# Side-chain replacements in a minibinder for a TnpR family protein

The chemical problem at this site was how to grip a surface made largely of loops, where acidic side chains sat among histidines, aromatic rings and exposed backbone. A binder had to accommodate those charges while covering the nonpolar patches between them. The target was the IS1096 element passenger TnpR family protein of Piscirickettsia salmonis, possibly just one domain of it.

Target sequence: MSDKIFTITLSCGGAKKKCEIESNYTLHHLCTFVLDCFEFENDHLHEFYLSKSGQPYSNSNIKIPDEATKLSDIFPRDDKHKLFMLFDFGDSWVFTINKSRKKTAHDKNVDYPCVIEEKGENPGQYPDYEDESEY

Starting minibinder, 88 residues: GNHEFVKIEDLIVELNSEEEIIEKGRKIVIEVLKELGLEEYASEAAIKDLKAKIRKKRGRLYVFYNAINVNAKGEIFKLQIQIPAKKQ

Modelled complex:
């Protein structure tokens, strides 16, 4: 078995998604997967960062600009930092990406990444917006 | 990577064609970067990607420009701009 399977909990606005993801998954692909899980349109910019607090604009945050970075390059951690994604620099949506210590063998019959458990209601991406006309 | 969000309220973008909206956005991105003192990102050549999205909030239209710029050293700057818009 060349790659481990990580159990990752994604969180935003009280909603949580427990996922199984190959450890060699990149941040580039993770952005798309996170937004899809929460039914967000990928219509704004994002940034990955490591933080103790999750505050997206903290000077102590460690930004990860290279999105070829793999989850296996990020986890496990011994510095009390967790992984976050800031999406939409105007509305400042923050997604928490938390790895459990669970060990899971790669299953050839599973199409990774996959969501294995969901809790809570997805937040509305645009709660203050009216019906729109696109051009 | 570094980033910035800017609201511009003293300009209005006319919603003509997608091509014209993007072309105006390229000029606006460059001017904003100059005003922020980010000259190393403030050129047509530095714009790696630019997208526009139109949203309506409380009866007002806005265009959002989302720019990814790269300087000569390969460093990335991400800029999001919100501007009022109007139909032609």
């Amino acid at each position: 078995m060349s790659d481990k399977i990580f159990t990752i909990t994604l969180s935003c606005g009280g909603a949580k998604k427990k996922c199984e993801i190959e450890s060699n998954y990149t941040l580039h692909h993770l952005c798309t997967f996170v937004l899809d899980c929460f039914e967000f349109e990928n219509d704004h910019l994002h940034e990955f960062y490591l933080s103790k607090s999750g505050q997206p604009y903290s000077n102590s945050n460690i930004k990860i600009p290279d999105e070829a970075t793999k989850l296996s390059d990020i986890f496990p951690r011994d510095d009390k930092h967790k992984l976050f994604m800031l999406f939409d620099f105007g509305d400042s949506w923050v997604f928490t990406i938390n790895k459990s210590r669970k060990k899971t063998a790669h299953d050839k019959n599973v199409d990774y990444p996959c969501v294995i458990e969901e809790k809570g209601e997805n937040p509305g991406q645009y709660p203050d917006y009216e019906d729109e006309s696109e051009y | 990577g570094n980033h910035e969000f800017v609201k511009i309220e003293d300009l209005i973008v006319e919603l003509n064609s997608e091509e014209e909206i993007i072309e105006k956005g390229r000029k606006i991105v460059i001017e904003v970067l100059k005003e922020l003192g980010l000259e190393e990102y403030a050129s047509e050549a530095a714009i790696k990607d630019l997208k526009a999205k139109i949203r309506k909030k409380r009866g007002r239209l806005y265009v959002f420009y989302n720019a990814i710029n790269v300087n000569a050293k390969g460093e990335i700057f991400k800029l999001q701009i919100q501007i009022p818009a109007k139909k032609q």

All structures and outcomes here came from computation, and none from experiment. At each step, a script made replacements in the current lead, the best binder so far, and the variant was compared with that lead.

## Step 1: K78Y

The K78Y variant was predicted to bind far worse than the current lead. Binder Lys78, on strand 4, had hydrogen-bonded to the backbone of target His46 and rested against Phe89. With tyrosine, the binder found no reliable placement, suggesting that a rigid, neutral ring could not stand in for the flexible amine.

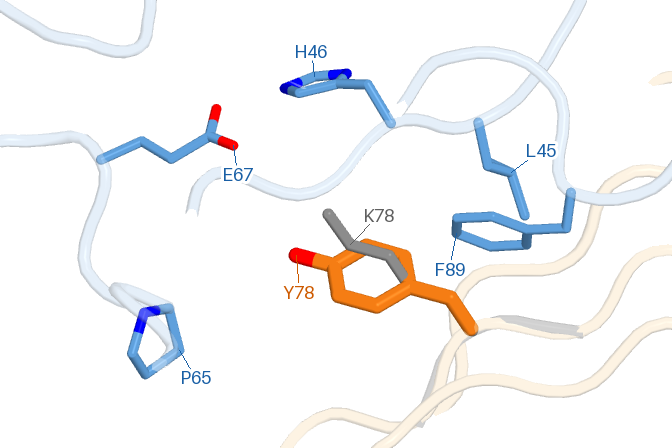
K78Y overlaid on the earlier pose near target His46, Glu67 and Phe89, with the old side chain gray, the new one orange and target residues blue. Each close-up shows one of several predicted models, with close polar atoms joined by dashes; the discussion ignores those that don't recur across predictions.

## Step 2: Y62F

Y62F looked like a wash in the prediction. Neither ring at this strand 3 position made lasting contact with the target, so the hydroxyl seemed dispensable. The lead kept tyrosine.

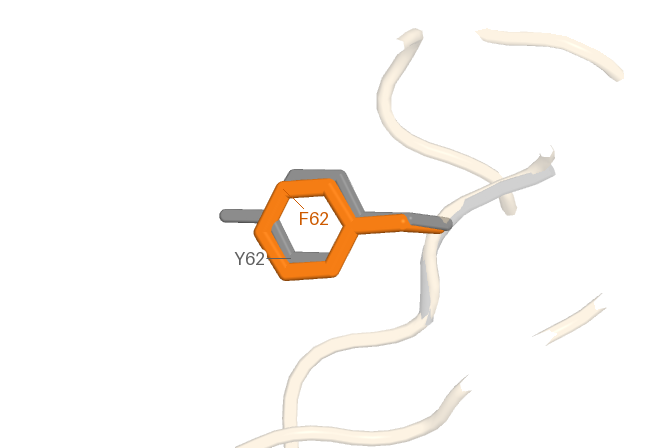
Y62F, with no target residue near enough to draw.

## Step 3: G1A/F64T/Q80D

With G1A/F64T/Q80D, modelled binding was far looser. The backbone of binder Gly1 had hydrogen-bonded to target Lys63, and binder Phe64 had leaned on target His44. From strand 4, binder Gln80 had hydrogen-bonded to target His44, Asp88 and the Phe89 backbone. No dependable complex emerged. Aspartate may have been repelled by Asp88, though its effect was not isolated.

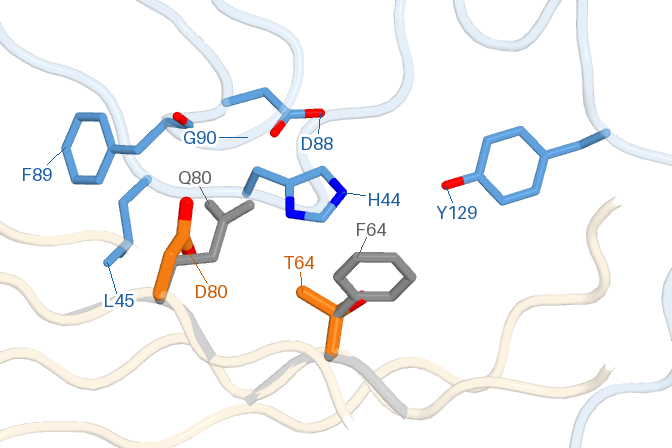
Q80D and F64T overlaid on the earlier pose near target His44, Asp88 and Phe89.

## Step 4: F5L/F64K/A67G

Set against the current lead, F5L/F64K/A67G was computed to be far worse, and its position on the target was uncertain. Binder Phe5, on strand 1, had covered target Phe89 and Gly90, while binder Ala67 had only grazed target Leu45. Removing the rings at 5 and 64 may have cost nonpolar contact, and glycine may have loosened strand 3.

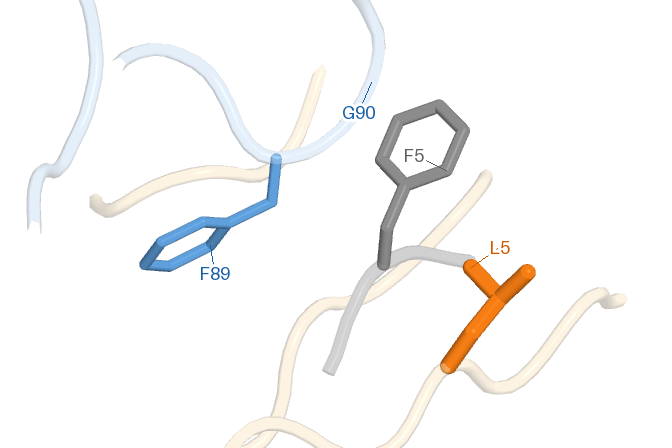
F5L overlaid on the earlier pose beside target Phe89 and Gly90.

## Step 5: H3Y

H3Y looked like a step backward in predicted binding. Binder His3, on strand 1, had hydrogen-bonded to target Glu47 and touched Phe89. Tyrosine reached further, contacting target Glu47, Tyr57, Lys63, Leu86 and Phe89 and bonding to the Pro56 backbone. Binder Lys78 also gained a salt bridge to Glu47.

However, the original Glu47 hydrogen bond disappeared, as did binder Gln80's bond to the Phe89 backbone. Those bonds may have been worth more than the added surface.

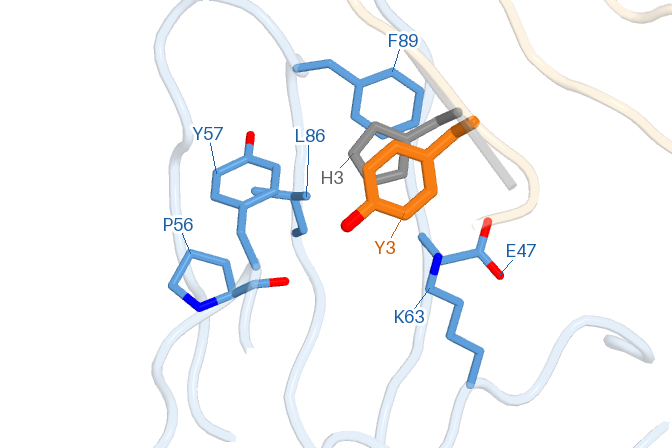
H3Y among target Glu47, Pro56, Tyr57, Lys63, Leu86 and Phe89.

## Step 6: E19D

With E19D, the binder was expected to hold the target about as well as before. This helix 1 position kept its charge and had no persistent target contact in either form. The replacement was not retained.

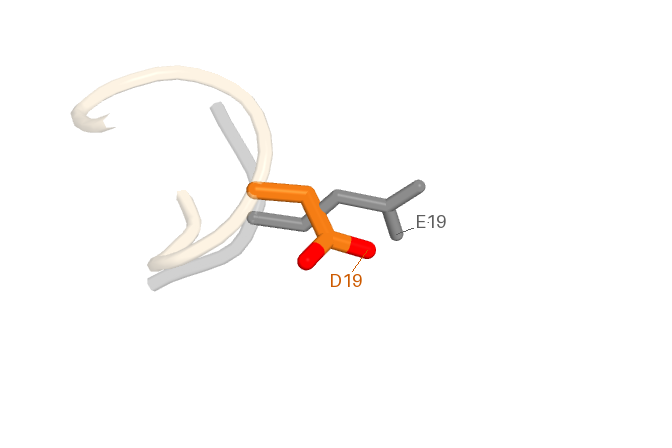
E19D, with no target residue within drawing range.

## Step 7: L15Y/R55Y/F64L

The predicted binding of L15Y/R55Y/F64L was judged far worse, with no trustworthy binding geometry. Binder Arg55, on strand 2, had formed salt bridges with target Glu41, Asp43 and Glu132 while lying against Tyr126 and Tyr129. Tyrosine could not supply that charge, a plausible cause. Binder Leu15 and Phe64, partners of target Tyr135 and His44 respectively, had changed too, so blame could not be assigned.

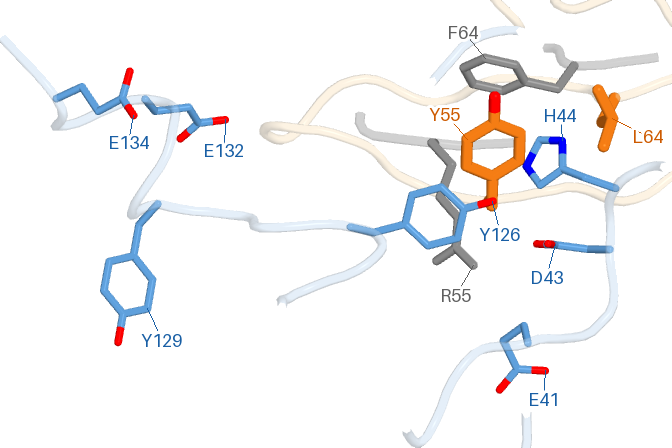
R55Y and F64L near target Glu41, Asp43, His44, Tyr126 and Tyr129.

## Step 8: A72E

A72E appeared to make no real difference to computed binding and was set aside. This binder loop position made no sustained target contact either way. Elsewhere, binder Leu15 lost touch with target Tyr135, apparently at little cost.

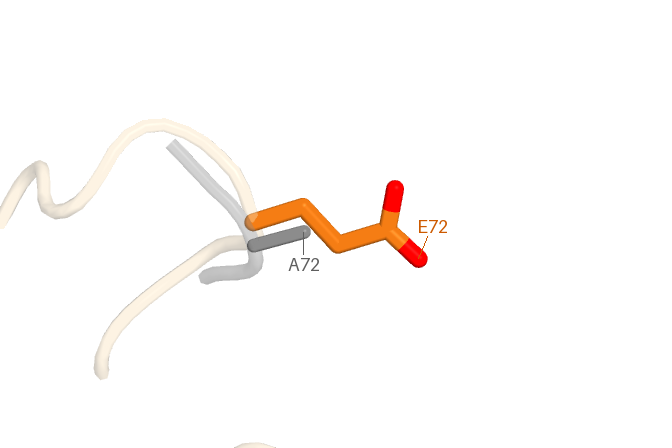
A72E, with no target residue close enough to show.

## Step 9: I54R

For I54R, predicted affinity matched the current lead's, which stayed in place. Binder Ile54, on strand 2, had rested on target Tyr135, whereas arginine merely brushed Glu132. Binder Leu15 also left Tyr135, and binder Arg58 gained contact with target Asp128. Simply adding positive charge near the acids seemed to offer no net benefit.

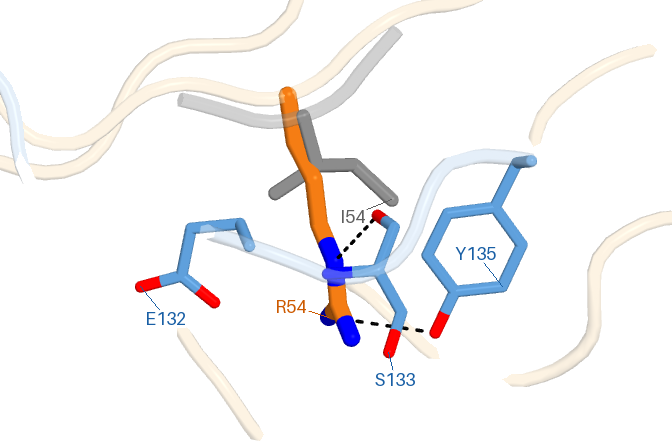
I54R near target Glu132, Ser133 and Tyr135.

## Step 10: R55E/R58E/K78R

The R55E/R58E/K78R variant fared far worse in predicted binding and had no settled placement. The charge reversals put carboxylates where binder Arg55 had paired with target acids and binder Arg58 had skimmed target Asp128. Repulsion was a likely contributor, although arginine at binder position 78 may also have disturbed the bond to the target His46 backbone.

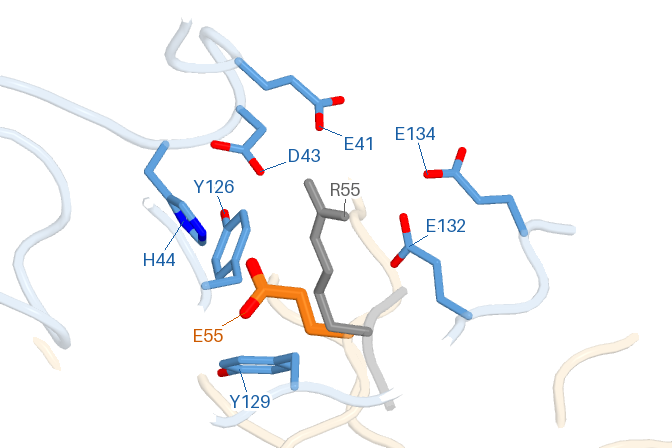
R55E overlaid on the earlier pose near target Glu41, Asp43 and Glu132.

## Step 11: E4D/L79F/Q80R

E4D/L79F/Q80R looked like a large setback in the model, which could not dock it convincingly. Binder Glu4 and Leu79 had made only glancing contact with target Phe89 and Leu45, respectively. Arginine at binder position 80 might have complemented target Asp88 in charge, but was perhaps too long for glutamine's hydrogen bonds. The other replacements could also have contributed.

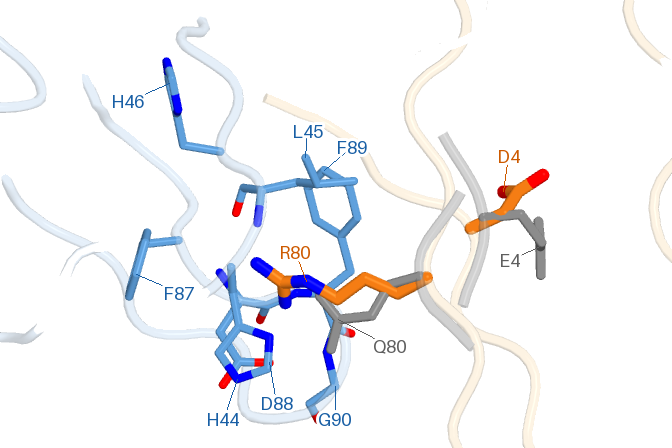
Q80R and E4D overlaid on the earlier pose near target His44, Asp88 and Phe89.

## Step 12: F5A/K53V/N66Y

With F5A/K53V/N66Y, the expected hold on the target was far weaker, and no credible arrangement was found. The replacements removed binder Phe5's cover over target Phe89, binder Lys53's salt bridges to target Glu41 and Glu134, and the binder Asn66 amide that had bonded to the target Asp43 backbone. Their separate costs could not be read from this variant.

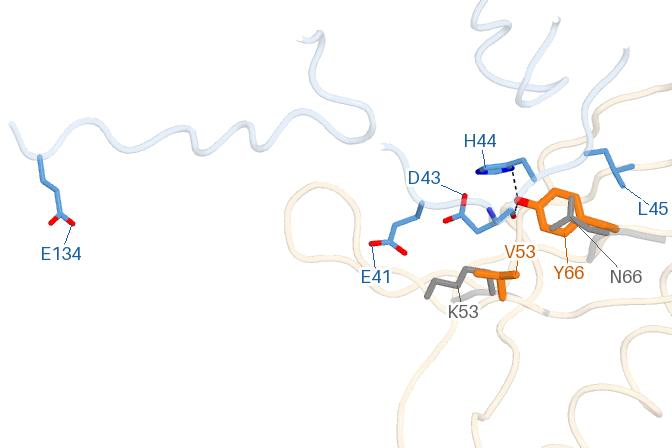
N66Y and K53V near target Glu41, Asp43, His44 and Leu45.

## Step 13: L15M/K56Y/Q80H

L15M/K56Y/Q80H was rated far below the current lead in predicted binding, and its pose was unresolved. Binder Leu15 had touched target Tyr135, and binder Lys56 had paired backbone to backbone with target Glu130, a bond tyrosine could in principle retain. Histidine at binder position 80 may have lacked glutamine's reach to target Asp88, though that was not tested alone.

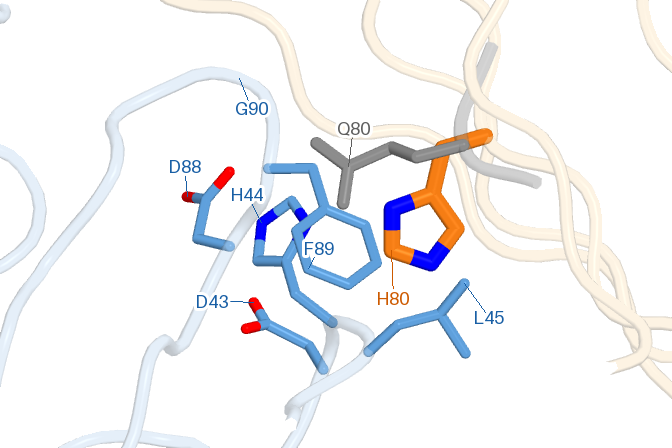
Q80H near target His44, Asp88 and Phe89.

## Step 14: K53Q/K78R/L79I

K53Q/K78R/L79I looked like a sharp decline in the prediction, with no reliable complex. Glutamine removed the charge behind binder Lys53's salt bridges, and isoleucine altered a marginal contact with target Leu45. Arginine preserved the charge at binder position 78, but its broader tip may have fitted poorly at the target His46 backbone. No single cause was established.

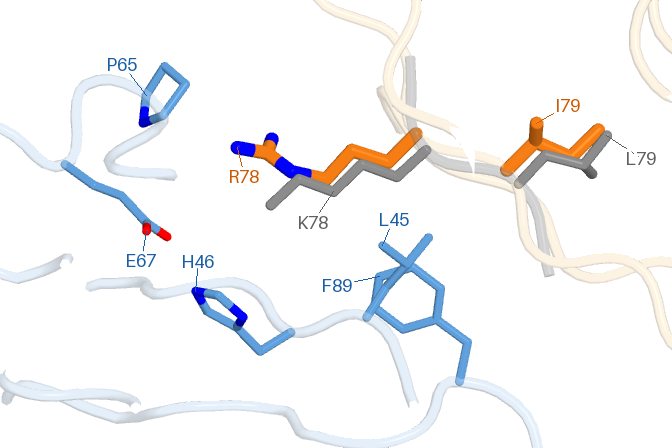
K78R and L79I near target Leu45, His46, Glu67 and Phe89.

## Step 15: E31D/K57R/F64T

With E31D/K57R/F64T, modelled binding was tighter, and the variant became the current lead. On strand 2, binder Arg57 kept lysine's contacts with target Asp128 and Tyr129 and added a salt bridge to Asp128. Binder position 31, in helix 1, stayed out of contact. Binder Thr64 scarcely reached target His44, and binder Gln80 lost its hydrogen bond to that histidine.

The new salt bridge was a plausible source of the gain, but was not isolated. Evidently the ring at 64 was dispensable here, which shifted suspicion in step 3 toward the other replacements.

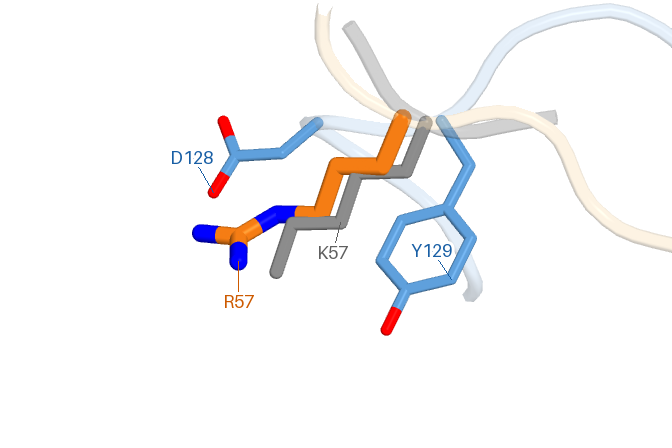
K57R beside target Asp128 and Tyr129.

## Step 16: K53V

Compared with the new lead, K53V was predicted to bind better, and it was carried forward. In that lead, binder Lys53 had formed salt bridges with target Glu41, Asp43 and Glu132. Valine gave these up and nestled against target Asp43 and His44. Binder Gly59 gained a backbone hydrogen bond to target Glu130, and binder Asn66 gained a bond to the target Leu45 backbone, while binder Lys78 lost contact with Leu45.

A compact residue suited to a strand may have let the binder seat better. The result also suggested that valine had not caused the decline in step 12, although the background differed.

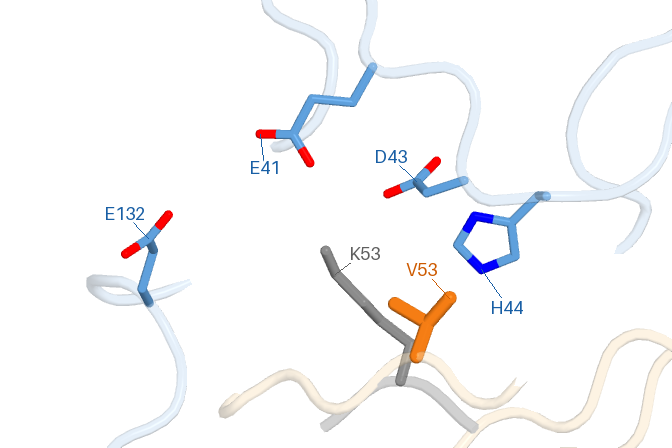
K53V near target Glu41, Asp43, His44 and Glu132.

## Step 17: R57M/K78V/K87R

R57M/K78V/K87R looked like a major loss in computed binding and could not be placed with confidence. In the current lead, binder Arg57 lay against target Tyr129, no longer bridging to Asp128, and binder Lys87 only skirted target Glu134 and Tyr135. Binder Lys78 now paired with target Glu67 as well as the His46 backbone. Valine could do neither, making it a reasonable but unproven suspect.

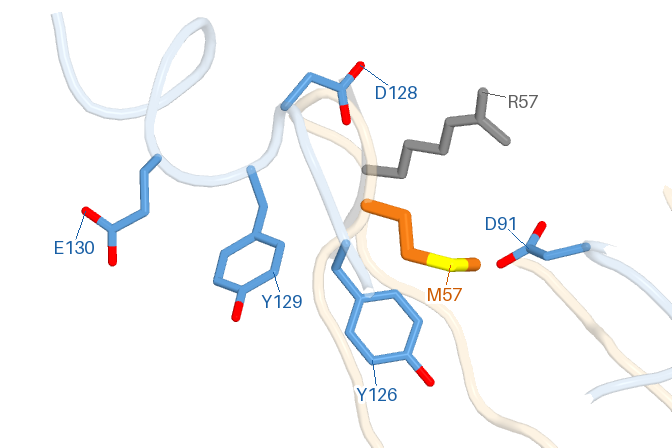
R57M near target Tyr126, Asp128, Tyr129 and Glu130.

## Step 18: G1D/Q80F/K87H

For G1D/Q80F/K87H, predicted binding was far weaker, with no dependable pose. Binder Gly1 and Lys87 had touched the target only lightly. Phenylalanine could not reproduce binder Gln80's hydrogen bonds to target Asp88 and the Phe89 backbone, and aspartate brought negative charge near target Glu47. Either could have mattered.

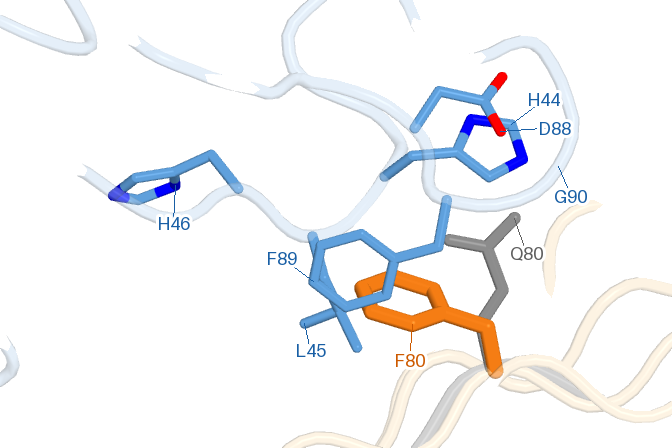
Q80F overlaid on the earlier pose near target His44, Asp88 and Phe89.

## Step 19: N66Q

N66Q was judged far worse than the current lead in modelled binding. On strand 3, the longer amide still touched target His44 and Leu45, but its backbone hydrogen bond moved from Leu45 to Asp43. Binder Val53 and Gln80 both lost contact with His44, while binder Asn2 gained contact with target Lys63.

The extra methylene may have upset the fit around His44. The switched bond alone did not explain so large a drop, since the starting asparagine had also bonded to Asp43.

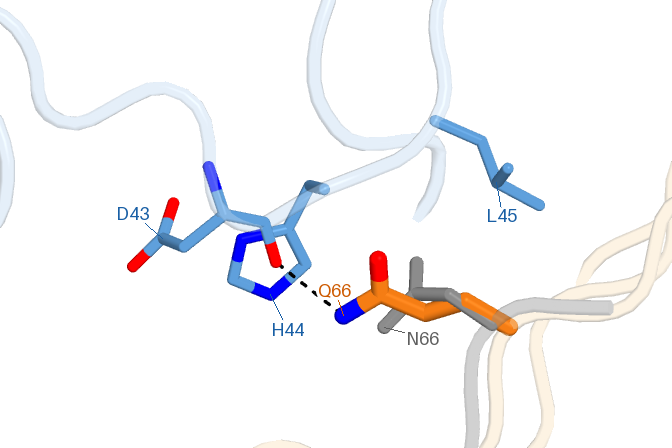
N66Q beside target Asp43, His44 and Leu45.

## The resulting design

The best design was the lead from step 16, carrying E31D/K53V/K57R/F64T. It was predicted to bind far better than the starting design, with a confidently modelled interface.

Final sequence: GNHEFVKIEDLIVELNSEEEIIEKGRKIVIDVLKELGLEEYASEAAIKDLKAVIRKRRGRLYVTYNAINVNAKGEIFKLQIQIPAKKQ

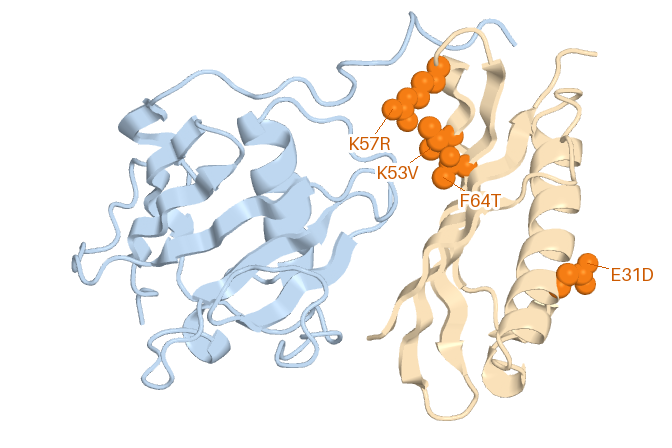
The final complex, with the target pale blue, the binder pale orange and side chains that differ from the start as orange spheres.

## What the predictions favored

The predictions favored precisely sized polar side chains along the target's His44 to Glu47 stretch. Single replacements supported binder His3 for target Glu47, binder Asn66 for the target Leu45 backbone, and binder Lys78 for the target His46 backbone and Glu67. Binder Gln80, bonded to target Asp88 and the Phe89 backbone, also appeared worth keeping, though it was only changed in combinations. Nonpolar cover came from binder Phe5 over target Phe89 and Gly90, and binder Ile68 against target Leu45.

On binder strand 2, the favored arrangement was a compact valine at 53 and arginine at 55, paired with target Glu41 and Asp43. Arginine at 57 lay against target Tyr129, and the binder backbone at 56 and 59 bonded to target Glu130. Support for both arginines came only from combined replacements. Binder positions 19, 54, 62 and 72 tolerated the changes tried.

The predictions argued against tyrosine at binder positions 3 and 78, a longer amide at 66 and, less certainly, acids at 55 or 80. Despite the site's acidity, they appeared to reward close fit and well-placed hydrogen bonds more than added positive charge.